The target is a DUF2187 domain-containing protein from Bacillus, and the binder is a nanobody.

Target sequence: MQAKIGETIVFERDGMEITGIVIKKYERSILIEIVTVMGGDFPYDRTVVNHKKYRLCIDKNKWETFYV

Starting nanobody: EVQLVESGGGLVQPGGSLRLSCAASGRTDGKVLMAWFRQAPGQEREFVAGIELDDDITLYADSVRGRFTNSRDNSKNTLYLQMNSLRAEDTAVYYCAAAADIDTDDFDRPEDYGYWGQGTLVTVSS

Residues are numbered sequentially along each chain, not by an antibody scheme. Everything here is computed: the complexes are predicted structures, and each verdict on binding comes from how those predictions look, not from an experiment.

Now the site. On the target, strand residues such as R13, K24, L31, R46 and V48 lie beside loop residues Y26, R28, Y44, D45 and K53. It is a surface rich in positive charge, with greasy and aromatic patches between.

The nanobody meets it with two loops. In CDR2, the acids E52, D54 and D55 all pair with the target's K24, while I57 and L59 pack on L31 and R46. In CDR3, I102 packs on Y26, D103 pairs with R28, D105 pairs with K53, and F107 and D108 sit against Y44. Framework residues F47, Y60, A61, D62 and R65 line the edge near P43, Y44 and D45.

Each round changes the running best, which at first is the starting nanobody.

## Round 1: D54P

We begin in CDR2, where D54 packs on the target's K24 and forms a salt bridge with it. The change puts proline there.

Predicted affinity is much lower, so the running best stays. The model gives no dependable placement for P54. A likely reason is that proline has no charge to offer K24.

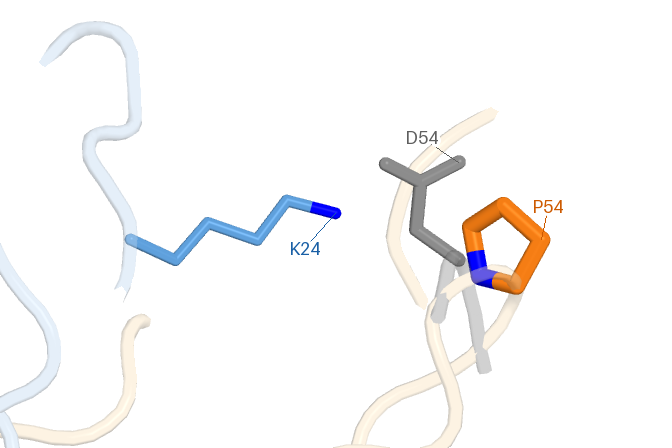
D54P beside the target's K24, with the old side chain in gray, the new one in orange, the target in blue, and the variant laid onto the earlier design's pose. Throughout, dashed lines are the polar contacts of just the one model drawn; the description keeps to bonds found in a majority of the models.

## Round 2: D54R/D108H

D54 changes again, this time to arginine, together with D108H in CDR3. D108 packs on the target's Y44 and hydrogen-bonds to it.

Predicted binding is essentially unchanged, and the running best is kept. R54 loses K24 and only grazes Y26. H108 packs on F42, Y44 and T47, and its side chain hydrogen-bonds to the backbone of R46. Perhaps the histidine's new contacts offset the lost charge pair, but the two changes are not separated here.

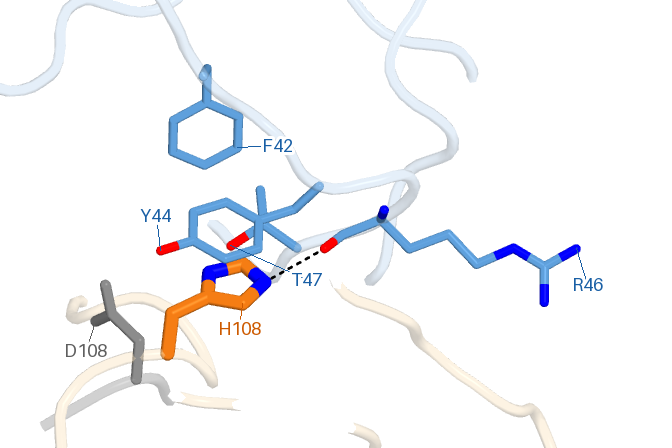
D108H with the target's F42, Y44, R46 and T47.

## Round 3: D54T/F107Y

Threonine now replaces D54, the partner of K24, and tyrosine replaces F107, a CDR3 residue packed on the target's Y44 and T47.

The pair is predicted to be damaging, and the running best stands. Neither new residue has contacts we can trust. Threonine is uncharged, so losing the pairing with K24 may contribute; the share owed to F107Y is unknown.

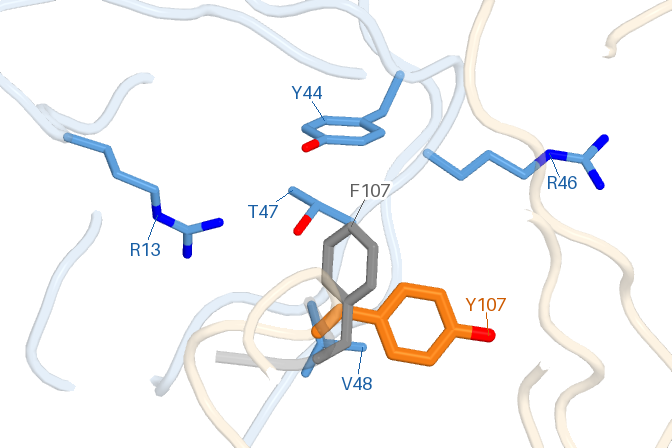
F107Y with the target's R13, Y44, R46, T47 and V48.

## Round 4: D55L

D55 is the next acid along CDR2, and it too packs on K24 and forms a salt bridge with it. The change is to leucine.

This is expected to reduce affinity strongly, and it is not carried forward. L55 has no reliable modelled position. Leucine is greasy and neutral, so it probably cannot replace the attraction between D55 and the lysine.

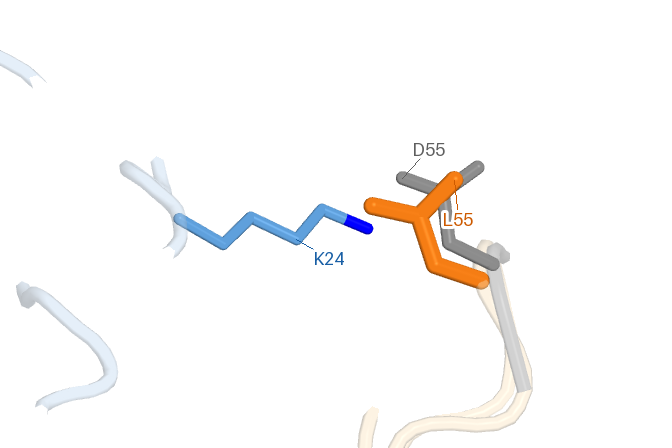
D55L beside the target's K24.

## Round 5: E52L

E52 is the third CDR2 acid at K24, and it also hydrogen-bonds to the target's Y26. Here it becomes leucine.

Predicted binding is reduced, so we return to the running best. The new contacts can't be read with confidence. Leucine can form neither the salt bridge nor the hydrogen bond, which is the likely cost.

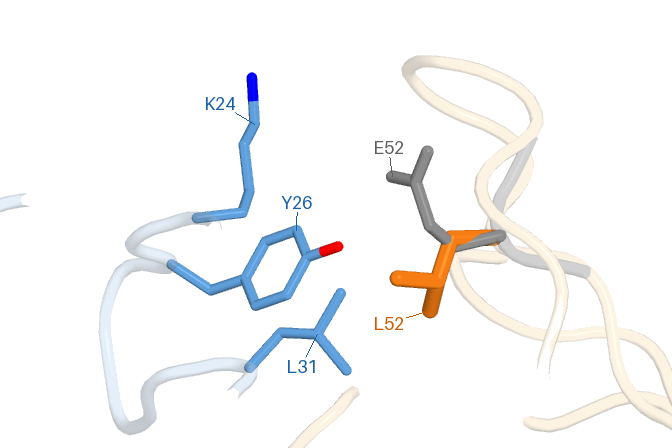
E52L with the target's K24, Y26 and L31.

## Round 6: I102Y

In CDR3, I102 packs on the target's Y26. The change brings in tyrosine, which is larger, aromatic and partly polar.

Predicted affinity falls a long way, and the running best remains. Y102 does not settle into a clear pose. Tyrosine's extra bulk may fit poorly here, though without a dependable model that is only a suggestion.

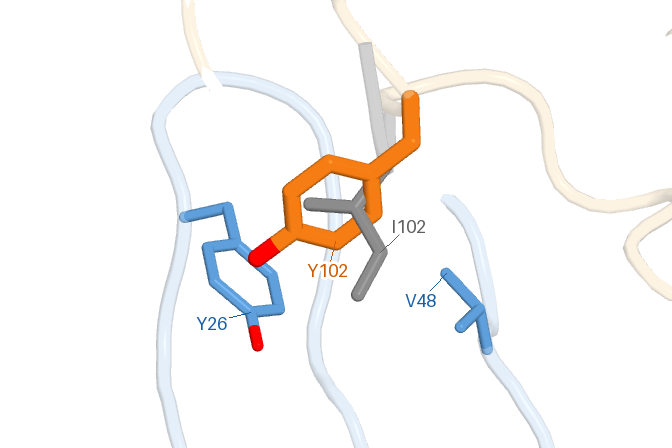
I102Y with the target's Y26 and V48, the variant laid onto the earlier design's pose.

## Round 7: T104M/D105Y/F107W

Three CDR3 positions change together. T104 makes only slight contact with V48. D105 forms a salt bridge with K53, packs on V49, N50 and K53, and hydrogen-bonds to R13 through its backbone. F107 packs on Y44 and T47.

The trio is predicted to be damaging, and it is dropped. None of the three new side chains is placed confidently. Replacing D105 removes a negative charge from beside K53, a plausible part of the loss, but the round cannot assign blame.

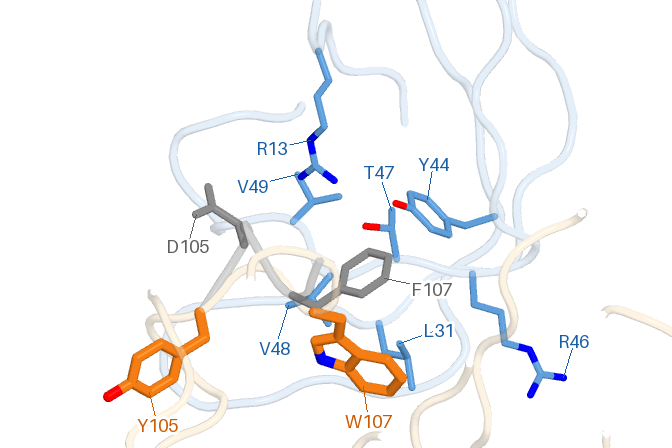
D105Y and F107W with the target's R13, L31, Y44, R46, T47, V48 and V49, laid onto the earlier design's pose.

## Round 8: D54N

Back to D54 and its salt bridge with K24. Asparagine is nearly the same size as aspartate and still polar, but neutral.

Predicted binding is reduced, and the running best holds. N54 has no contacts firm enough to describe. Since size barely changes, the missing charge is the natural suspect.

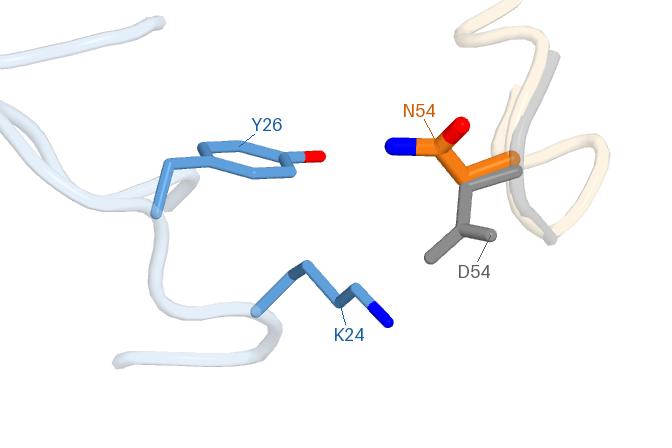
D54N with the target's K24 and Y26.

## Round 9: E52I

E52, paired with K24 and hydrogen-bonded to Y26, is now changed to isoleucine.

Predicted affinity is lower, and the change is left behind. The pose around I52 is uncertain. As with leucine, a neutral greasy side chain likely gives up both polar interactions.

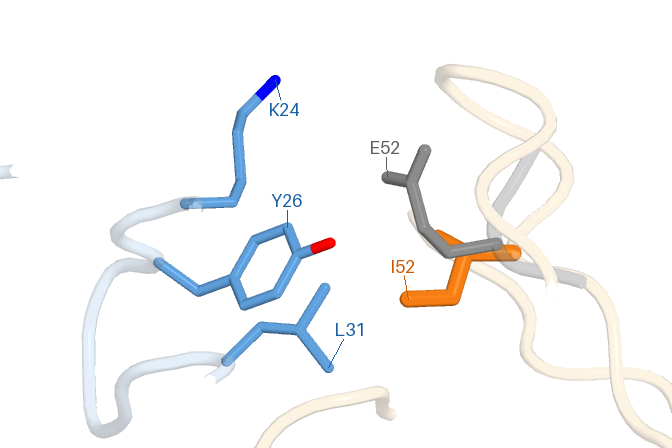
E52I with the target's K24, Y26 and L31.

## Round 10: L59F/I102K

L59, at the end of CDR2, packs on the target's L31 and R46; it becomes phenylalanine. I102, on Y26, becomes lysine.

Together they are expected to reduce affinity, so neither is kept. The model doesn't resolve what either residue touches. Lysine adds positive charge to an already positive surface, which may hurt, but L59F could be at fault as well.

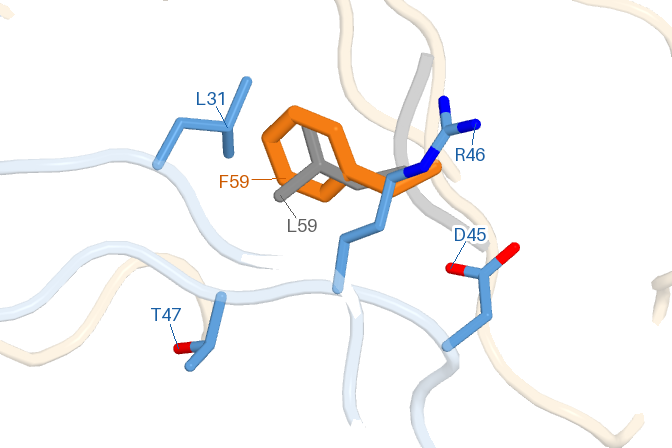
L59F with the target's L31, D45, R46 and T47.

## Round 11: E52R/F107W

E52 turns from acid to base, facing K24 and Y26, while F107, on Y44 and T47, becomes tryptophan.

Predicted binding is greatly reduced, and the running best is unchanged. No trustworthy contacts emerge for either. Arginine would set positive charge against K24, a probable source of repulsion, though F107W may share the blame.

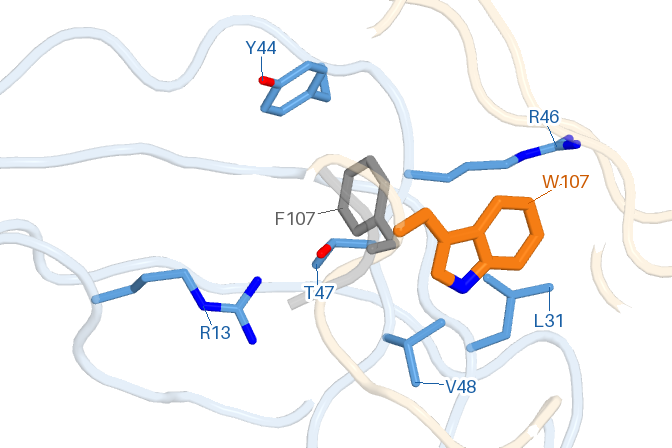
F107W with the target's R13, L31, Y44, R46, T47 and V48, laid onto the earlier design's pose.

## Round 12: D54E

D54 packs on K24 and pairs with it. Glutamate keeps the negative charge on a slightly longer side chain.

Predicted binding is improved, and D54E joins the running best. E54 makes the same kinds of contact with K24, while R65 loses its salt bridge with the target's D45. The contact list doesn't explain the gain; a longer acid may simply suit the lysine better.

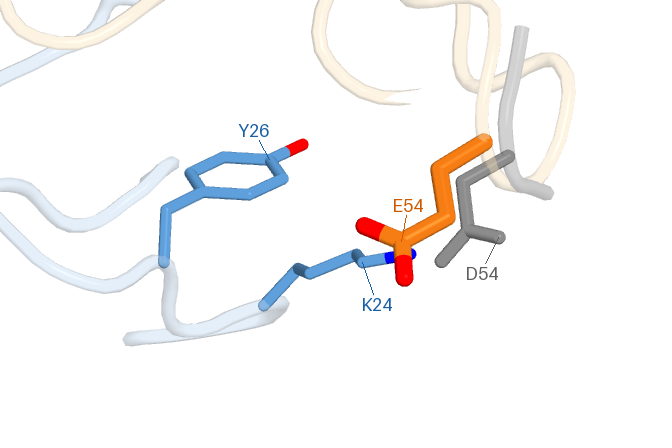
D54E with the target's K24 and Y26.

## Round 13: L59Q/R109V

In the new running best, L59 packs on R46. It becomes glutamine, while R109, a CDR3 residue with no steady target contact, becomes valine.

Predicted affinity is far lower, and both are discarded. Neither replacement has a clear modelled pose. Glutamine's polar side chain may pack less well than leucine's, but R109V came along too.

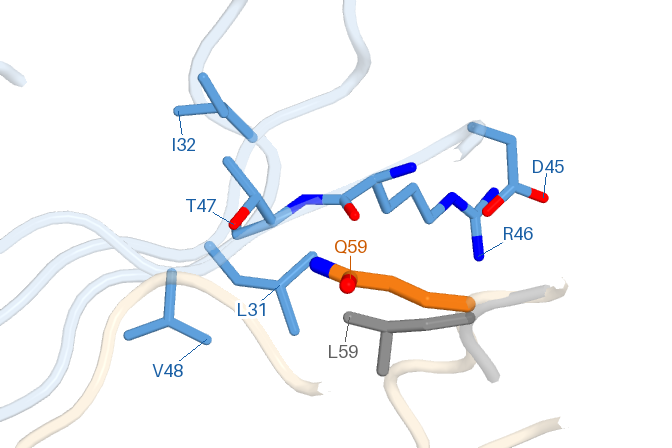
L59Q with the target's L31, I32, D45, R46, T47 and V48, laid onto the earlier design's pose.

## Round 14: I102F

I102 now packs on Y26 and V48, and its backbone hydrogen-bonds to S29. The change is to phenylalanine.

Predicted binding is reduced, so isoleucine stays. Yet F102 keeps all those contacts, E52 adds packing on K24, and the side chain of D105 gains a hydrogen bond to the backbone of N50. The contacts don't account for the loss.

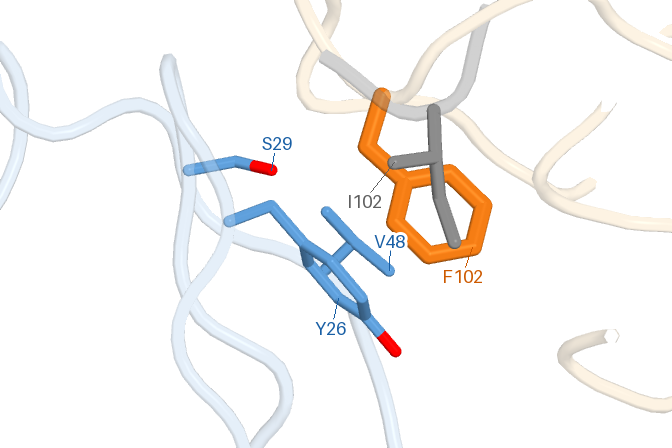
I102F with the target's Y26, S29 and V48.

## Round 15: E52D/D103Q

E52 pairs with K24 and touches Y26; aspartate is shorter but equally charged. D103, in CDR3, pairs with R28 and hydrogen-bonds to N50 through its backbone; it becomes glutamine.

The pair is predicted to be strongly damaging and goes no further. Neither new side chain can be placed reliably. Neutral glutamine loses the charge pairing with R28, a likely contributor, but E52D is not cleared.

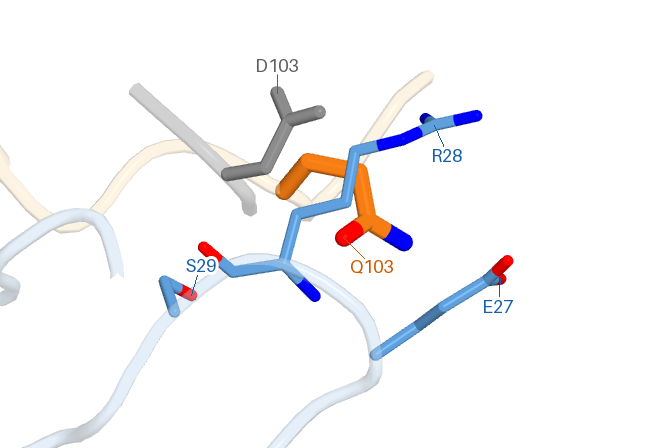
D103Q with the target's E27, R28 and S29, laid onto the earlier design's pose.

## Round 16: L59N/D103Y

L59, on R46, becomes asparagine, and D103, the partner of R28, becomes tyrosine.

Again predicted affinity drops sharply, and the running best survives. The new contacts are too uncertain to report. Tyrosine, like glutamine, lacks the negative charge that R28 meets in D103; how much L59N adds is open.

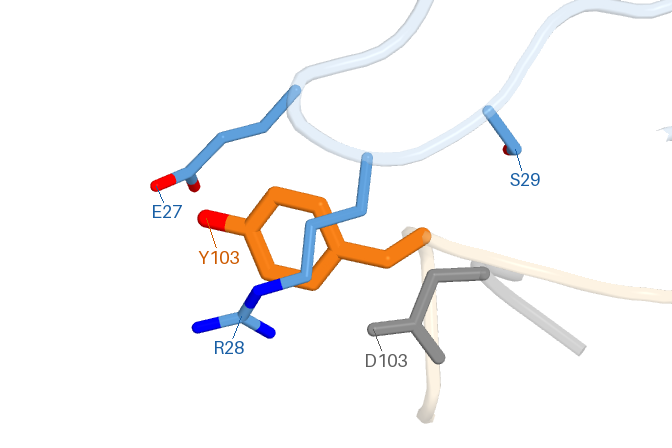
D103Y with the target's E27, R28 and S29, laid onto the earlier design's pose.

## Round 17: I102L/D106N/D108N

Three CDR3 changes arrive together. I102 packs on Y26 and V48, D106 just brushes R13, and D108 packs on and hydrogen-bonds to Y44.

The set is predicted to be advantageous, and all three enter the running best. L102 and N108 keep their predecessors' contacts, while N106 now packs on R13. That packing may help, but the credit belongs to the trio.

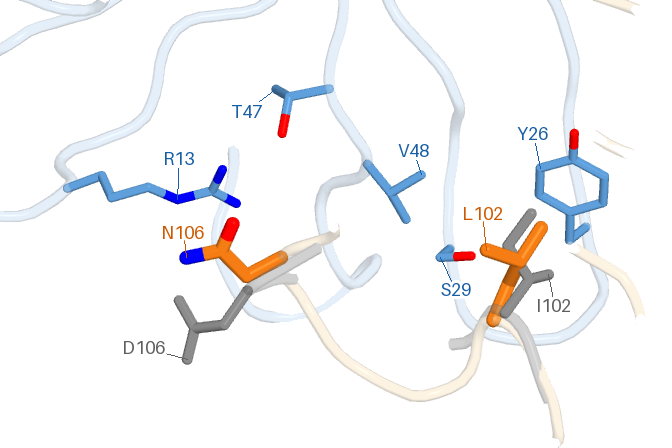
I102L and D106N with the target's R13, Y26, S29, T47 and V48.

## Round 18: T104G/N108H

T104 makes only light contact with S29 and V48; it becomes glycine. N108, on Y44, becomes histidine.

Predicted binding is greatly improved, and both changes are adopted. H108 packs on F42, Y44 and T47, and its side chain hydrogen-bonds to the backbone of R46. D105 gains a salt bridge with R13, and the backbone of N106 a hydrogen bond to T47. F107 loses its packing on Y44, and D105 its packing on V49 and its backbone bond to R13. Histidine's broader contact probably helps, though T104G may matter too.

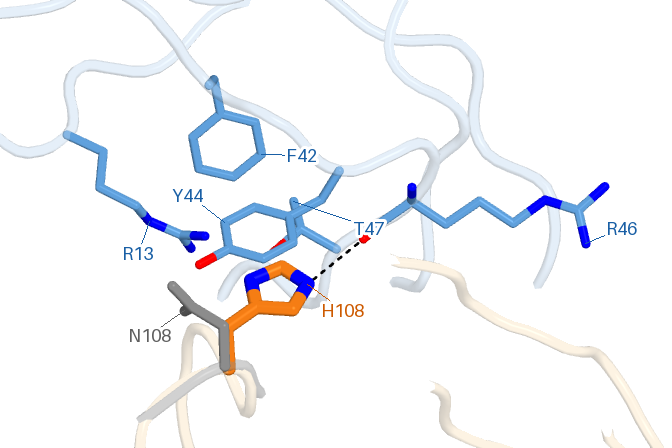
N108H with the target's R13, F42, Y44, R46 and T47.

## Closing

The last running best is the overall best, predicted to bind far better than the start. It carries D54E, I102L, T104G, D106N and D108H.

Final nanobody: EVQLVESGGGLVQPGGSLRLSCAASGRTDGKVLMAWFRQAPGQEREFVAGIELEDDITLYADSVRGRFTNSRDNSKNTLYLQMNSLRAEDTAVYYCAAAADLDGDNFHRPEDYGYWGQGTLVTVSS

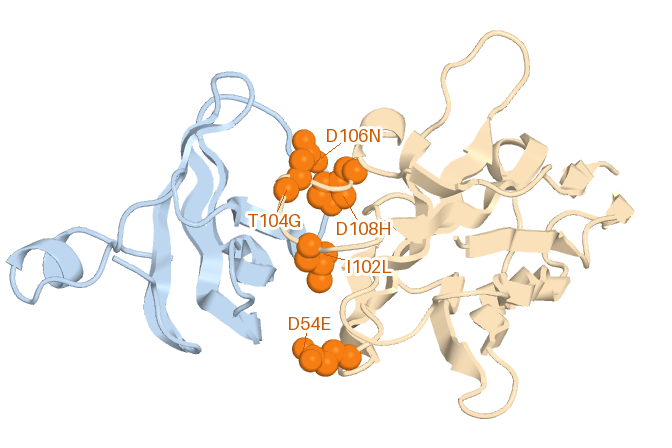
The whole final complex, with the target in pale blue, the nanobody in pale orange, and the side chains that differ from the start as orange spheres.

So what does this target want? Above all, the predictions favor negative charge around K24. At 54, glutamate does best; proline and asparagine each lower predicted binding on their own, and arginine merely breaks even alongside D108H. At 55, keep the acid, since leucine is costly. At 52, keep glutamate: leucine and isoleucine each hurt alone, and arginine and aspartate fail in company.

In CDR3, the predictions favor keeping acids at 103, facing R28, and at 105, between R13 and K53. Their replacements were tried only in combinations, so that advice is tentative.

Position 102 favors a greasy, non-aromatic side chain. Tyrosine and phenylalanine each hurt alone, lysine fails in a pair, and leucine belongs to a winning trio. Leucine at 59 and phenylalanine at 107 are also best left alone, though every replacement there came with another change.

Near Y44, histidine at 108 looks promising, with glycine at 104 and asparagine at 106 as companions whose separate effects are unknown. What to avoid, then, is neutral or positive side chains at the acids facing K24, and aromatic bulk at 102.